The surface that this binder covers mixes greasy patches with charged side chains, so a good partner has to satisfy both. It belongs to a bacterial protein with a polymerase nucleotidyl transferase domain, and the binder is a nanobody, a small single-domain antibody fragment. Here are the two sequences, each numbered sequentially along its chain.

Target: MNKKVEIKQIAELIKEKLLINSIFLFGSYAYGNPDSDSDIDLCVVTNDEKRKLDIIREIRKLVMPFIKEPLDLLVYKVDEFNSRAAIKSTLEYKIKNEGILL

Starting binder: QVQLQESGGGLVQPGGSLRLSCAASGDTFEKYTWGWYRQAPGHQRELVAVKGTSGITMYTESVKGRFTISRDNARKMVYLQMNSLKPEDTAVYYCNADKIVLIPDEIKRLDYWGQGTQVTVSS

Predicted structure:
């Protein structure tokens, strides 16, 4: 199975189980040349009122059984992500403009 | 509300097959995300297979290629076909129905479980 197809399926699962506005793929699977040790890098943007740490734990519990790769997970509230992504020097700007929207 | 009842467990030899069934009663069957979980003695309950409302089907690496989740909307049944069973598949298997409901200014998760069915794979 193509890894990008697998990652899209993971993103669909996350959206089915949690209230999610957007999920971006970034890092080597989005822009680079991934190898067998590469993290899957996901940026999750949400208006869910739960604390970010609780959302992170829920996503990890949901996803980790289905992947072999390490999961690098960033979680933002929508207004926080938009504020950071408006600044060209930030990681969030790069994710919004160069990442893969899933 | 949804009520779930699993069946089809039992004792089987390694390499054998079982088909677990989950009978659902209650409201709209096809609007739930369906999952099969398992719990071995001394271990936490773990997700094994999921079938989403979008048609997505995912399996954990330990069962991929051996297990198949399916559903029959007319009979309100969800199945787990388990082939090539191994001793490490020994566990109580639970059926799960889950959905997120958006109510004005509130997110509510509806989460229903069956009572479980034992699967034992003899060594």
């Amino acid at each position: 199975m193509n890894k990008k197809v697998e990652i899209k399926q993971i993103a669909e699962l996350i959206k089915e189980k949690l209230l999610i506005n957007s999920i971006f793929l970034f890092g080597s699977y989005a822009y680079g040349n991934p190898d067998s040790d590469s993290d899957i890098d996901l940026c999750v943007v949400t208006n869910d009122e739960k604390r970010k740490l609780d959302i992170i734990r829920e996503i990890r519990k949901l996803v980790m059984p289905f992947i072999k790769e390490p999961l690098d997970l960033l979680v933002y509230k929508v207004d926080e992500f938009n504020s950071r992504a408006a600044i060209k020097s930030t990681l969030e700007y790069k994710i919004k403009n160069e990442g893969i929207l899933l | 509300q949804v009520q779930l009842q699993e069946s089809g467990g039992g004792l089987v030899q390694p390499g054998g097959s079982l088909r677990l069934s989950c009978a659902a009663s209650g409201d709209t069957f096809e609007k739930y995300t369906w999952g099969w979980y398992r719990q071995a003695p001394g271990h936490q309950r773990e997700l094994v297979a999921v079938k989403g409302t979008s048609g997505i089907t995912m399996y954990t690496e330990s069962v991929k290629g051996r297990f198949t989740i399916s559903r029959d909307n007319a009979r309100k049944m969800v199945y787990l076909q388990m082939n090539s069973l191994k001793p490490e598949d020994t566990a109580v298997y639970y059926c799960n129905a889950d959905k997120i409901v958006l109510i004005p200014d509130e997110i509510k998760r509806l989460d229903y479980w069956g009572q479980g069915t034992q699967v034992t794979v003899s060594s």

On the target, helical residues E6, Q9, E12, L13, E16 and K17 lie at the site, followed by L18 and L19 in a loop. P65, F66 and K68 add a second patch. Both the structures and the binding outcomes here were computed, not measured, so whether any design really binds is unknown.

In the starting model, the binder's M58 packed against the target's Q9, I10, L13 and F66. T33, T53 and S54 formed hydrogen bonds with E16, D98 made a salt bridge with K17, and I100 and I107 rested on L18 and L19. Each candidate below altered the running best, which at first was this starting design.

## Candidate 1: G52Y and D98Q

This candidate carried the mutations G52Y in CDR2 and D98Q in CDR3. Predicted affinity was lower, so the running best stayed as it was. G52 had made only slight contact with the target's E16, while D98 had paired with K17. Neither new side chain was placed with confidence. Glutamine is neutral, so the loss of the charge pair with K17 may have contributed.

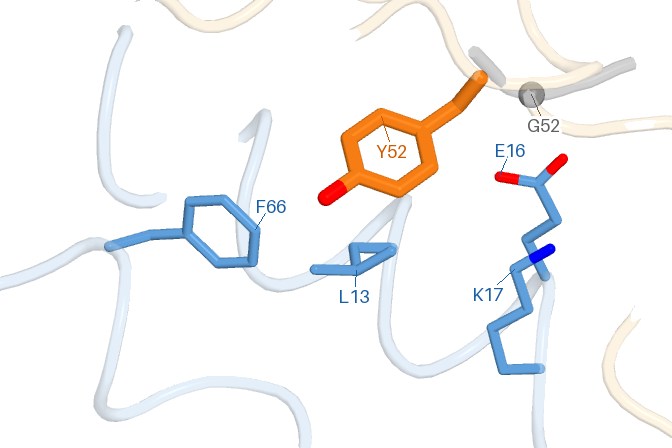
Close-up of G52Y, with the old side chain in gray, the new one in orange, and target residues L13, E16, K17 and F66 in blue. In every panel, a dashed line is a polar contact in that particular model; the text counts only contacts that most of the models share.

## Candidate 2: D98P and R109Y

Here D98P and R109Y, both in CDR3, were tried together. The modelled interaction got weaker, and the running best was kept. D98 had held the target's K17 through opposite charges, whereas R109 sat near the same lysine with a like charge. Proline has no charge to offer K17, which may have outweighed any relief from removing the arginine. The new contacts were too uncertain to settle the matter.

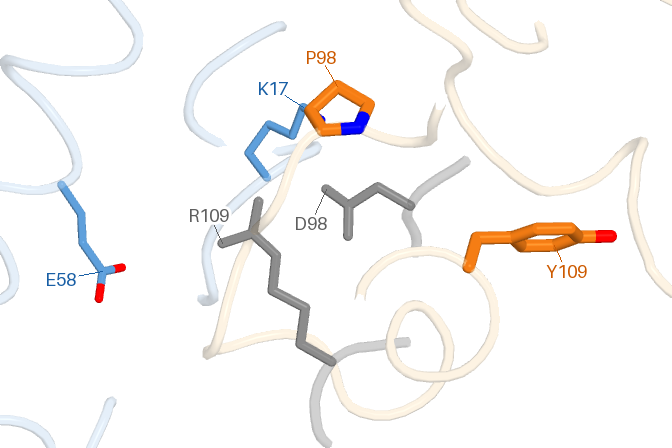
D98P and R109Y laid onto the earlier design's pose, near target residues K17 and E58.

## Candidate 3: T33N and D98K

The mutations were T33N in CDR1 and D98K in CDR3. Together they were predicted to diminish binding, and neither was carried forward. T33 had hydrogen-bonded to the target's E16, and D98 had formed the salt bridge with K17. Lysine at 98 would bring a positive charge towards another positive charge, a likely source of repulsion. The model gave no reliable contacts for either replacement.

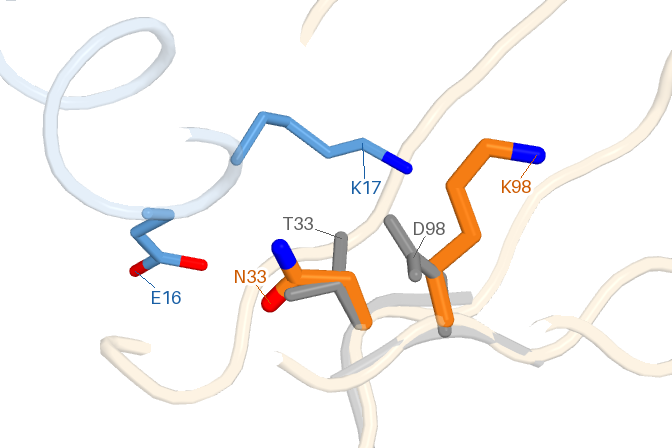
T33N and D98K laid onto the earlier design's pose, near target residues E16 and K17.

## Candidate 4: T53Y and M58N

Two CDR2 positions changed, through T53Y and M58N. Predicted affinity fell, leaving the running best in place. T53 had bonded to the target's E16 through both its backbone and its side chain. M58 had covered Q9, I10, L13 and F66. Asparagine is polar, so it probably suits the greasy L13 and F66 less well than methionine, although the share owed to T53Y is unknown.

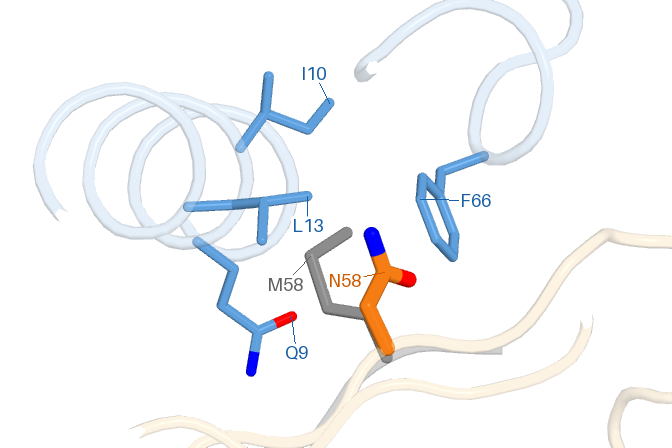
M58N laid onto the earlier design's pose, near target residues Q9, I10, L13 and F66.

## Candidate 5: I100L and R109Q

Both mutations, I100L and R109Q, fell in CDR3. Predicted binding was about the same, and the running best did not change. I100 had packed against the target's L18, and R109 had sat near K17 with a like charge. Leucine is as nonpolar as isoleucine, which fits a small effect at 100. The contacts of the new side chains were not modelled confidently, so the even result remains loosely explained.

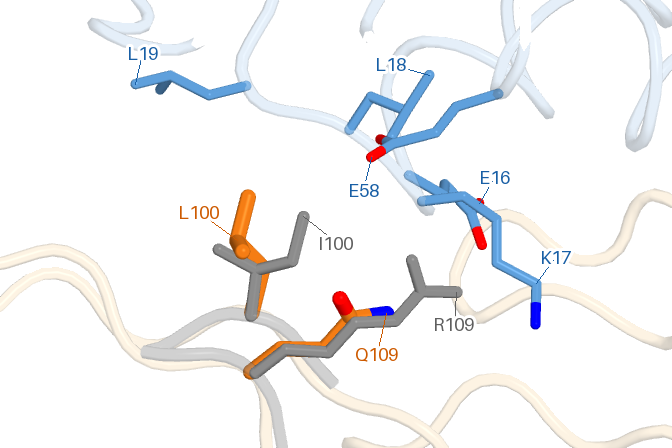
Close-up of I100L and R109Q, near target residues E16, K17, L18, L19 and E58.

## Candidate 6: M58A and Y59L

Neighbouring CDR2 residues were replaced by M58A and Y59L. The pair was predicted to diminish binding, and the running best stood. M58 had a broad contact with the target's Q9, I10, L13 and F66, while Y59 only brushed F66. Alanine is nonpolar but much smaller than methionine, so it may have left part of that patch uncovered. No dependable new contacts emerged for either residue.

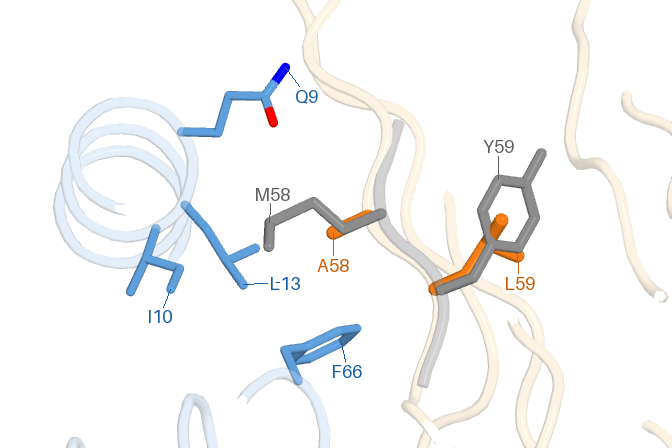
Close-up of M58A and Y59L, near target residues Q9, I10, L13 and F66.

## Candidate 7: M58A and I100V

M58A appeared again, this time with I100V in CDR3. The modelled interaction was weaker, and the running best was retained. The binder's M58 had covered Q9, I10, L13 and F66 of the target, and I100 had packed on L18. Both replacements are nonpolar but smaller, so reduced coverage is a reasonable inference. The two effects cannot be separated.

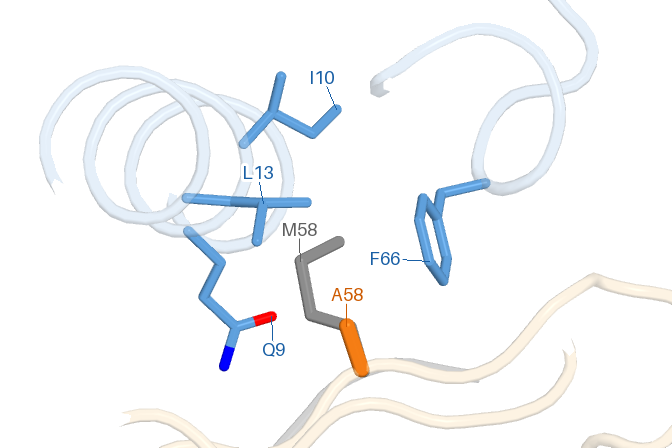
M58A laid onto the earlier design's pose, near target residues Q9, I10, L13 and F66.

## Candidate 8: T28G and M58L

This candidate joined T28G in CDR1 to M58L in CDR2. Predicted affinity was higher, and the design became the running best, with both mutations carried forward. L58 kept the contacts that M58 had made with the target's Q9, I10, L13 and F66, as expected of another sizeable nonpolar side chain. Residue 28 had no steady contact before or after. The contacts therefore show why L58 was tolerated, but not why the prediction improved.

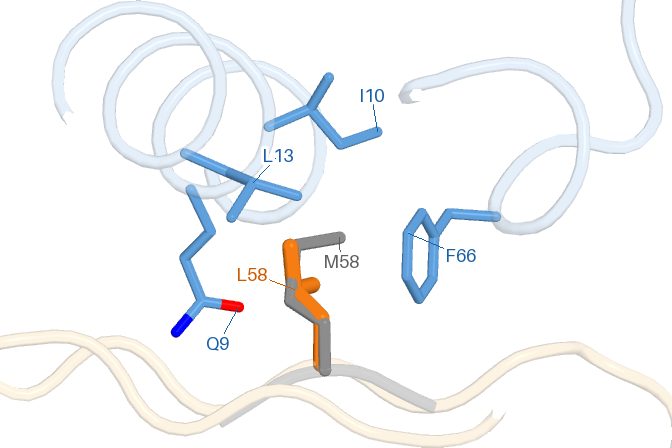
Close-up of M58L, near target residues Q9, I10, L13 and F66.

## Candidate 9: L58P and D98N

The new residue at 58 was itself replaced, through L58P, alongside D98N. Predicted affinity was far lower, so L58 and D98 both stayed. L58 had packed on the target's Q9, I10, L13 and F66, and D98 had paired with K17. Asparagine lacks aspartate's negative charge, so losing the attraction to K17 may be part of the cause. Neither replacement had a trustworthy modelled position.

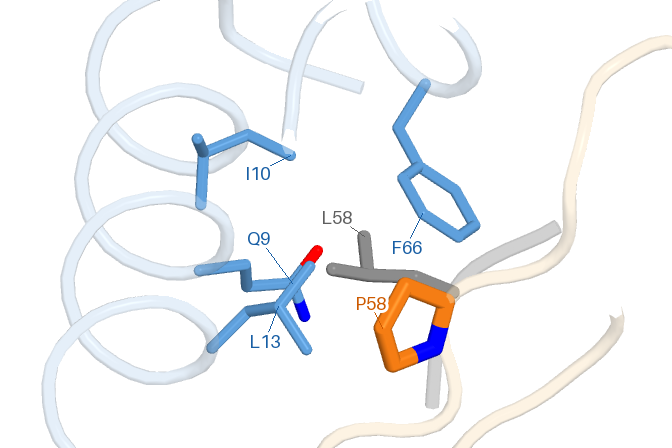
Close-up of L58P, near target residues Q9, I10, L13 and F66.

## Candidate 10: T33G and R109D

T33G in CDR1 was combined with R109D in CDR3. The modelled interaction became much weaker, and the running best held. T33 had hydrogen-bonded to the target's E16; glycine has no side chain with which to do so, a plausible part of the loss. Aspartate at 109 might have been expected to attract K17, but no such contact was confidently modelled.

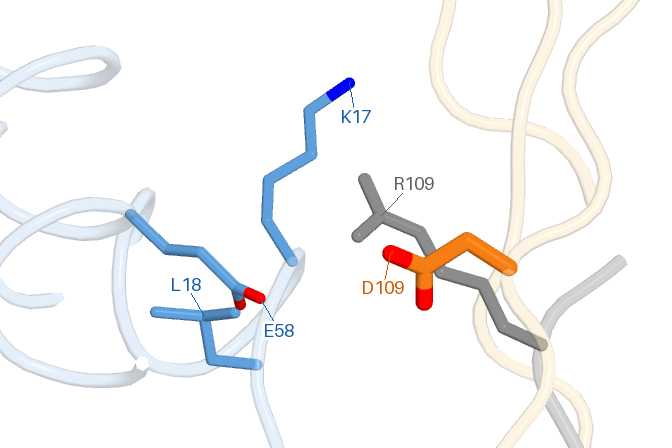
Close-up of R109D, near target residues K17, L18 and E58.

## Candidate 11: T33H and T57H

Two histidines were introduced, by T33H in CDR1 and T57H in CDR2. They were predicted to diminish binding greatly, and neither was kept. T33 had hydrogen-bonded to the target's E16, while T57 had made only slight contact with Q9. Histidine can also form hydrogen bonds, and neither new side chain was confidently placed, so the contacts do not explain the size of the drop.

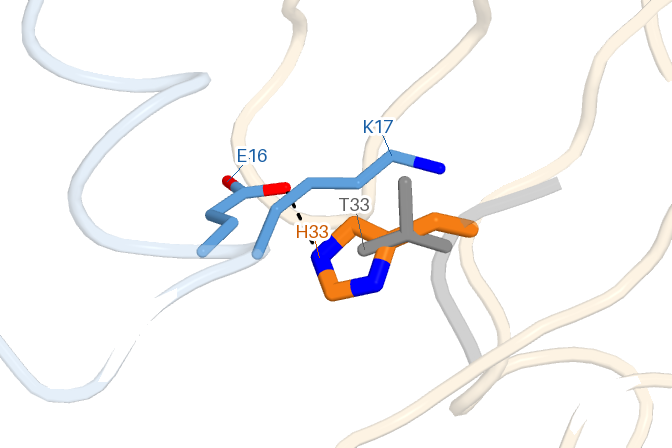
Close-up of T33H, near target residues E16 and K17.

## Candidate 12: I100L and E106R

I100L returned, now with E106R, also in CDR3. Predicted affinity rose, and both mutations entered the running best. I100 had packed on the target's K17 and L18; L100 kept only the contact with L18. Residue 106 had no steady contact in either form. Elsewhere, the binder's I56 gained packing on E16, and its K64 gained a salt bridge with E6. That new charge pair may have helped, though neither mutation can be credited alone.

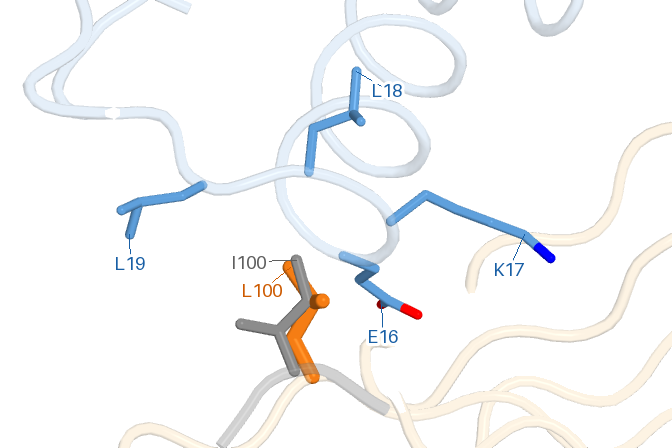
Close-up of I100L, near target residues E16, K17, L18 and L19.

## Candidate 13: L100I and I107K

L100I reversed the earlier change at 100, and I107K came with it. Predicted binding was essentially unchanged, so L100 and I107 remained. I100 packed on the target's L19 instead of L18. I107 had also packed on L19, whereas the side chain of K107 hydrogen-bonded to the backbone of I20. The binder's N96 gained a hydrogen bond to K17, but K64 lost its salt bridge with E6. These gains and losses may have roughly balanced.

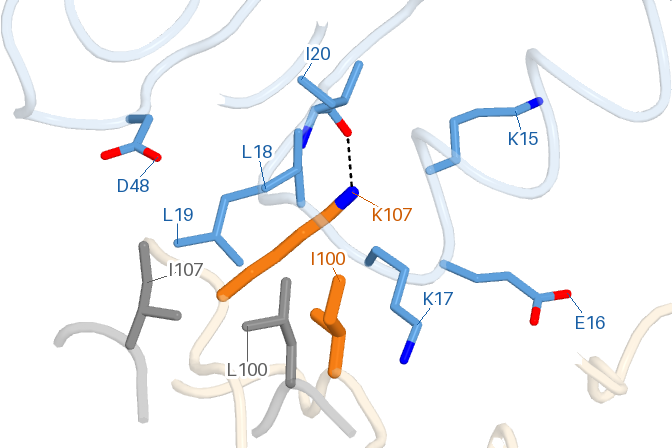
Close-up of L100I and I107K, near target residues K15, E16, K17, L18, L19, I20 and D48.

## Candidate 14: Y59W and L100S

The mutations were Y59W in CDR2 and L100S in CDR3. Predicted affinity dropped sharply, and the running best was unchanged. Y59 had touched the target's F66 only lightly, while L100 had packed on L18. Serine is small and polar, so it was probably a poor match for that leucine. No firm contacts were modelled for either new residue, and the part played by Y59W is unclear.

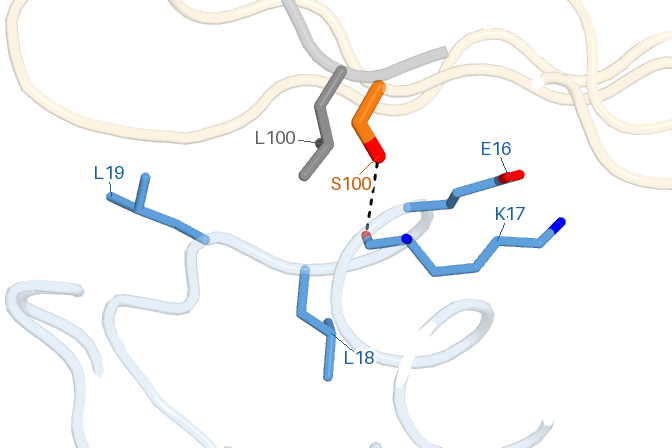
Close-up of L100S, near target residues E16, K17, L18 and L19.

## Candidate 15: T33I and G52L

T33I in CDR1 was paired with G52L in CDR2. The modelled interaction became far stronger, and both mutations joined the running best. T33 had hydrogen-bonded to the target's E16; I33 packed on E16 and K17 instead. G52 had barely met E16, but L52 packed on E12, L13 and E16. V50 and I56 lost their contacts with L13, so the packing was partly rearranged. The added nonpolar contact probably outweighed the lost hydrogen bond, though the two mutations were not separated.

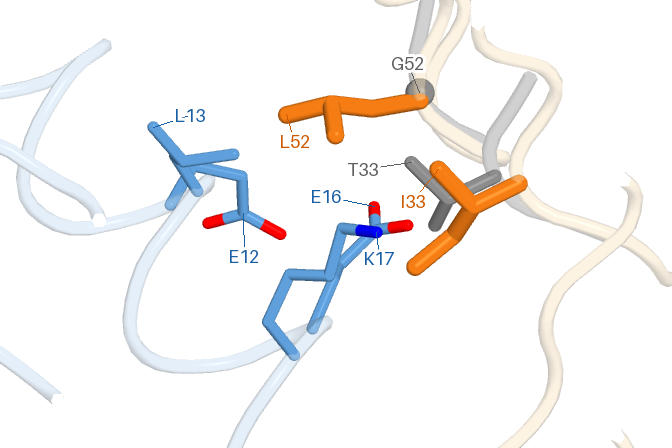
Close-up of T33I and G52L, near target residues E12, L13, E16 and K17.

## Candidate 16: I33T and R109T

I33T restored the original residue in CDR1, and R109T changed CDR3. Predicted affinity was lower, so I33 and R109 were kept. T33 regained its hydrogen bond to the target's E16 but gave up I33's packing on E16 and K17. R109 had used its side chain to hydrogen-bond to the backbone of K17, and T109 made no steady contact. Either loss could have contributed.

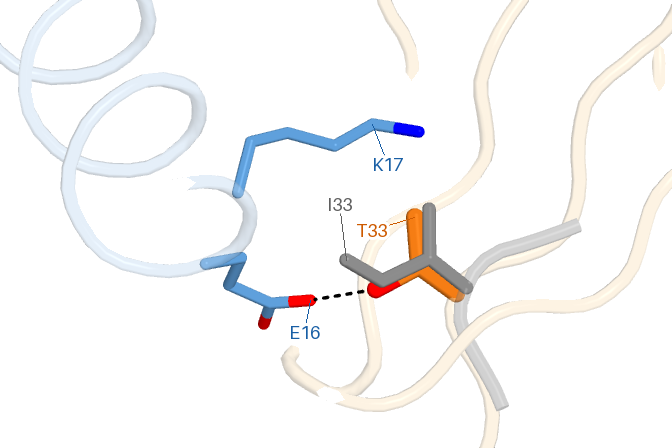
Close-up of I33T, near target residues E16 and K17.

## The overall best

The best design was the one reached at candidate 15. It differs from the start by T28G, T33I, G52L, M58L, I100L and E106R, and its predicted affinity is far higher. Confidence in its modelled interface is only moderate.

Final binder: QVQLQESGGGLVQPGGSLRLSCAASGDGFEKYIWGWYRQAPGHQRELVAVKLTSGITLYTESVKGRFTISRDNARKMVYLQMNSLKPEDTAVYYCNADKLVLIPDRIKRLDYWGQGTQVTVSS

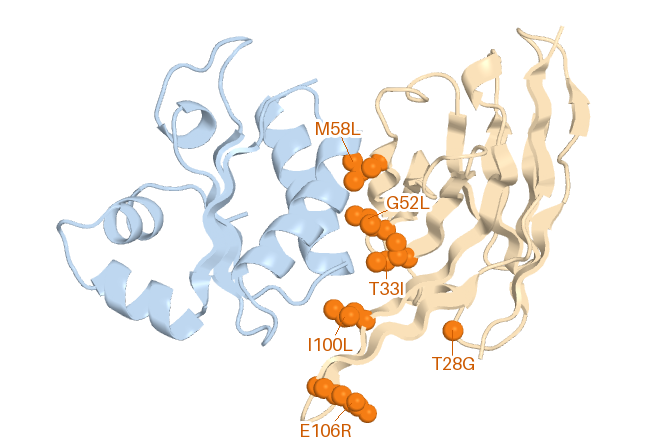
The whole final complex, with the target in pale blue, the binder in pale orange, and the side chains that differ from the start as orange spheres.

## What this target wants from a binder

The predictions favor a nonpolar centre flanked by well-placed polar and charged contacts. Almost every lesson comes from paired mutations, so each is a lead rather than a proven rule.

At binder position 58, they favor a sizeable nonpolar side chain, methionine or leucine, over the target's Q9, L13 and F66. Alanine, asparagine and proline all appeared in weaker candidates. Positions 33 and 52 did best as isoleucine and leucine together, packing along E12, L13, E16 and K17. Asparagine, glycine and histidine at 33, and tyrosine at 52, came with losses.

Position 98 appears to want aspartate, whose negative charge suits K17; every replacement tried there accompanied a weaker prediction. At 100, leucine and isoleucine both seem workable against L18 and L19, while serine is best avoided and valine is doubtful. Position 107 tolerated isoleucine or lysine.

T53 and S54 are worth keeping for their hydrogen bonds to E16; T53Y came with a loss, and S54 was never varied. R109 is less clear-cut: glutamine made little difference, but tyrosine, aspartate and threonine all appeared in weaker candidates. Above all, the predictions advise against leaving the greasy patch thinly covered or placing a positive charge at 98, facing K17.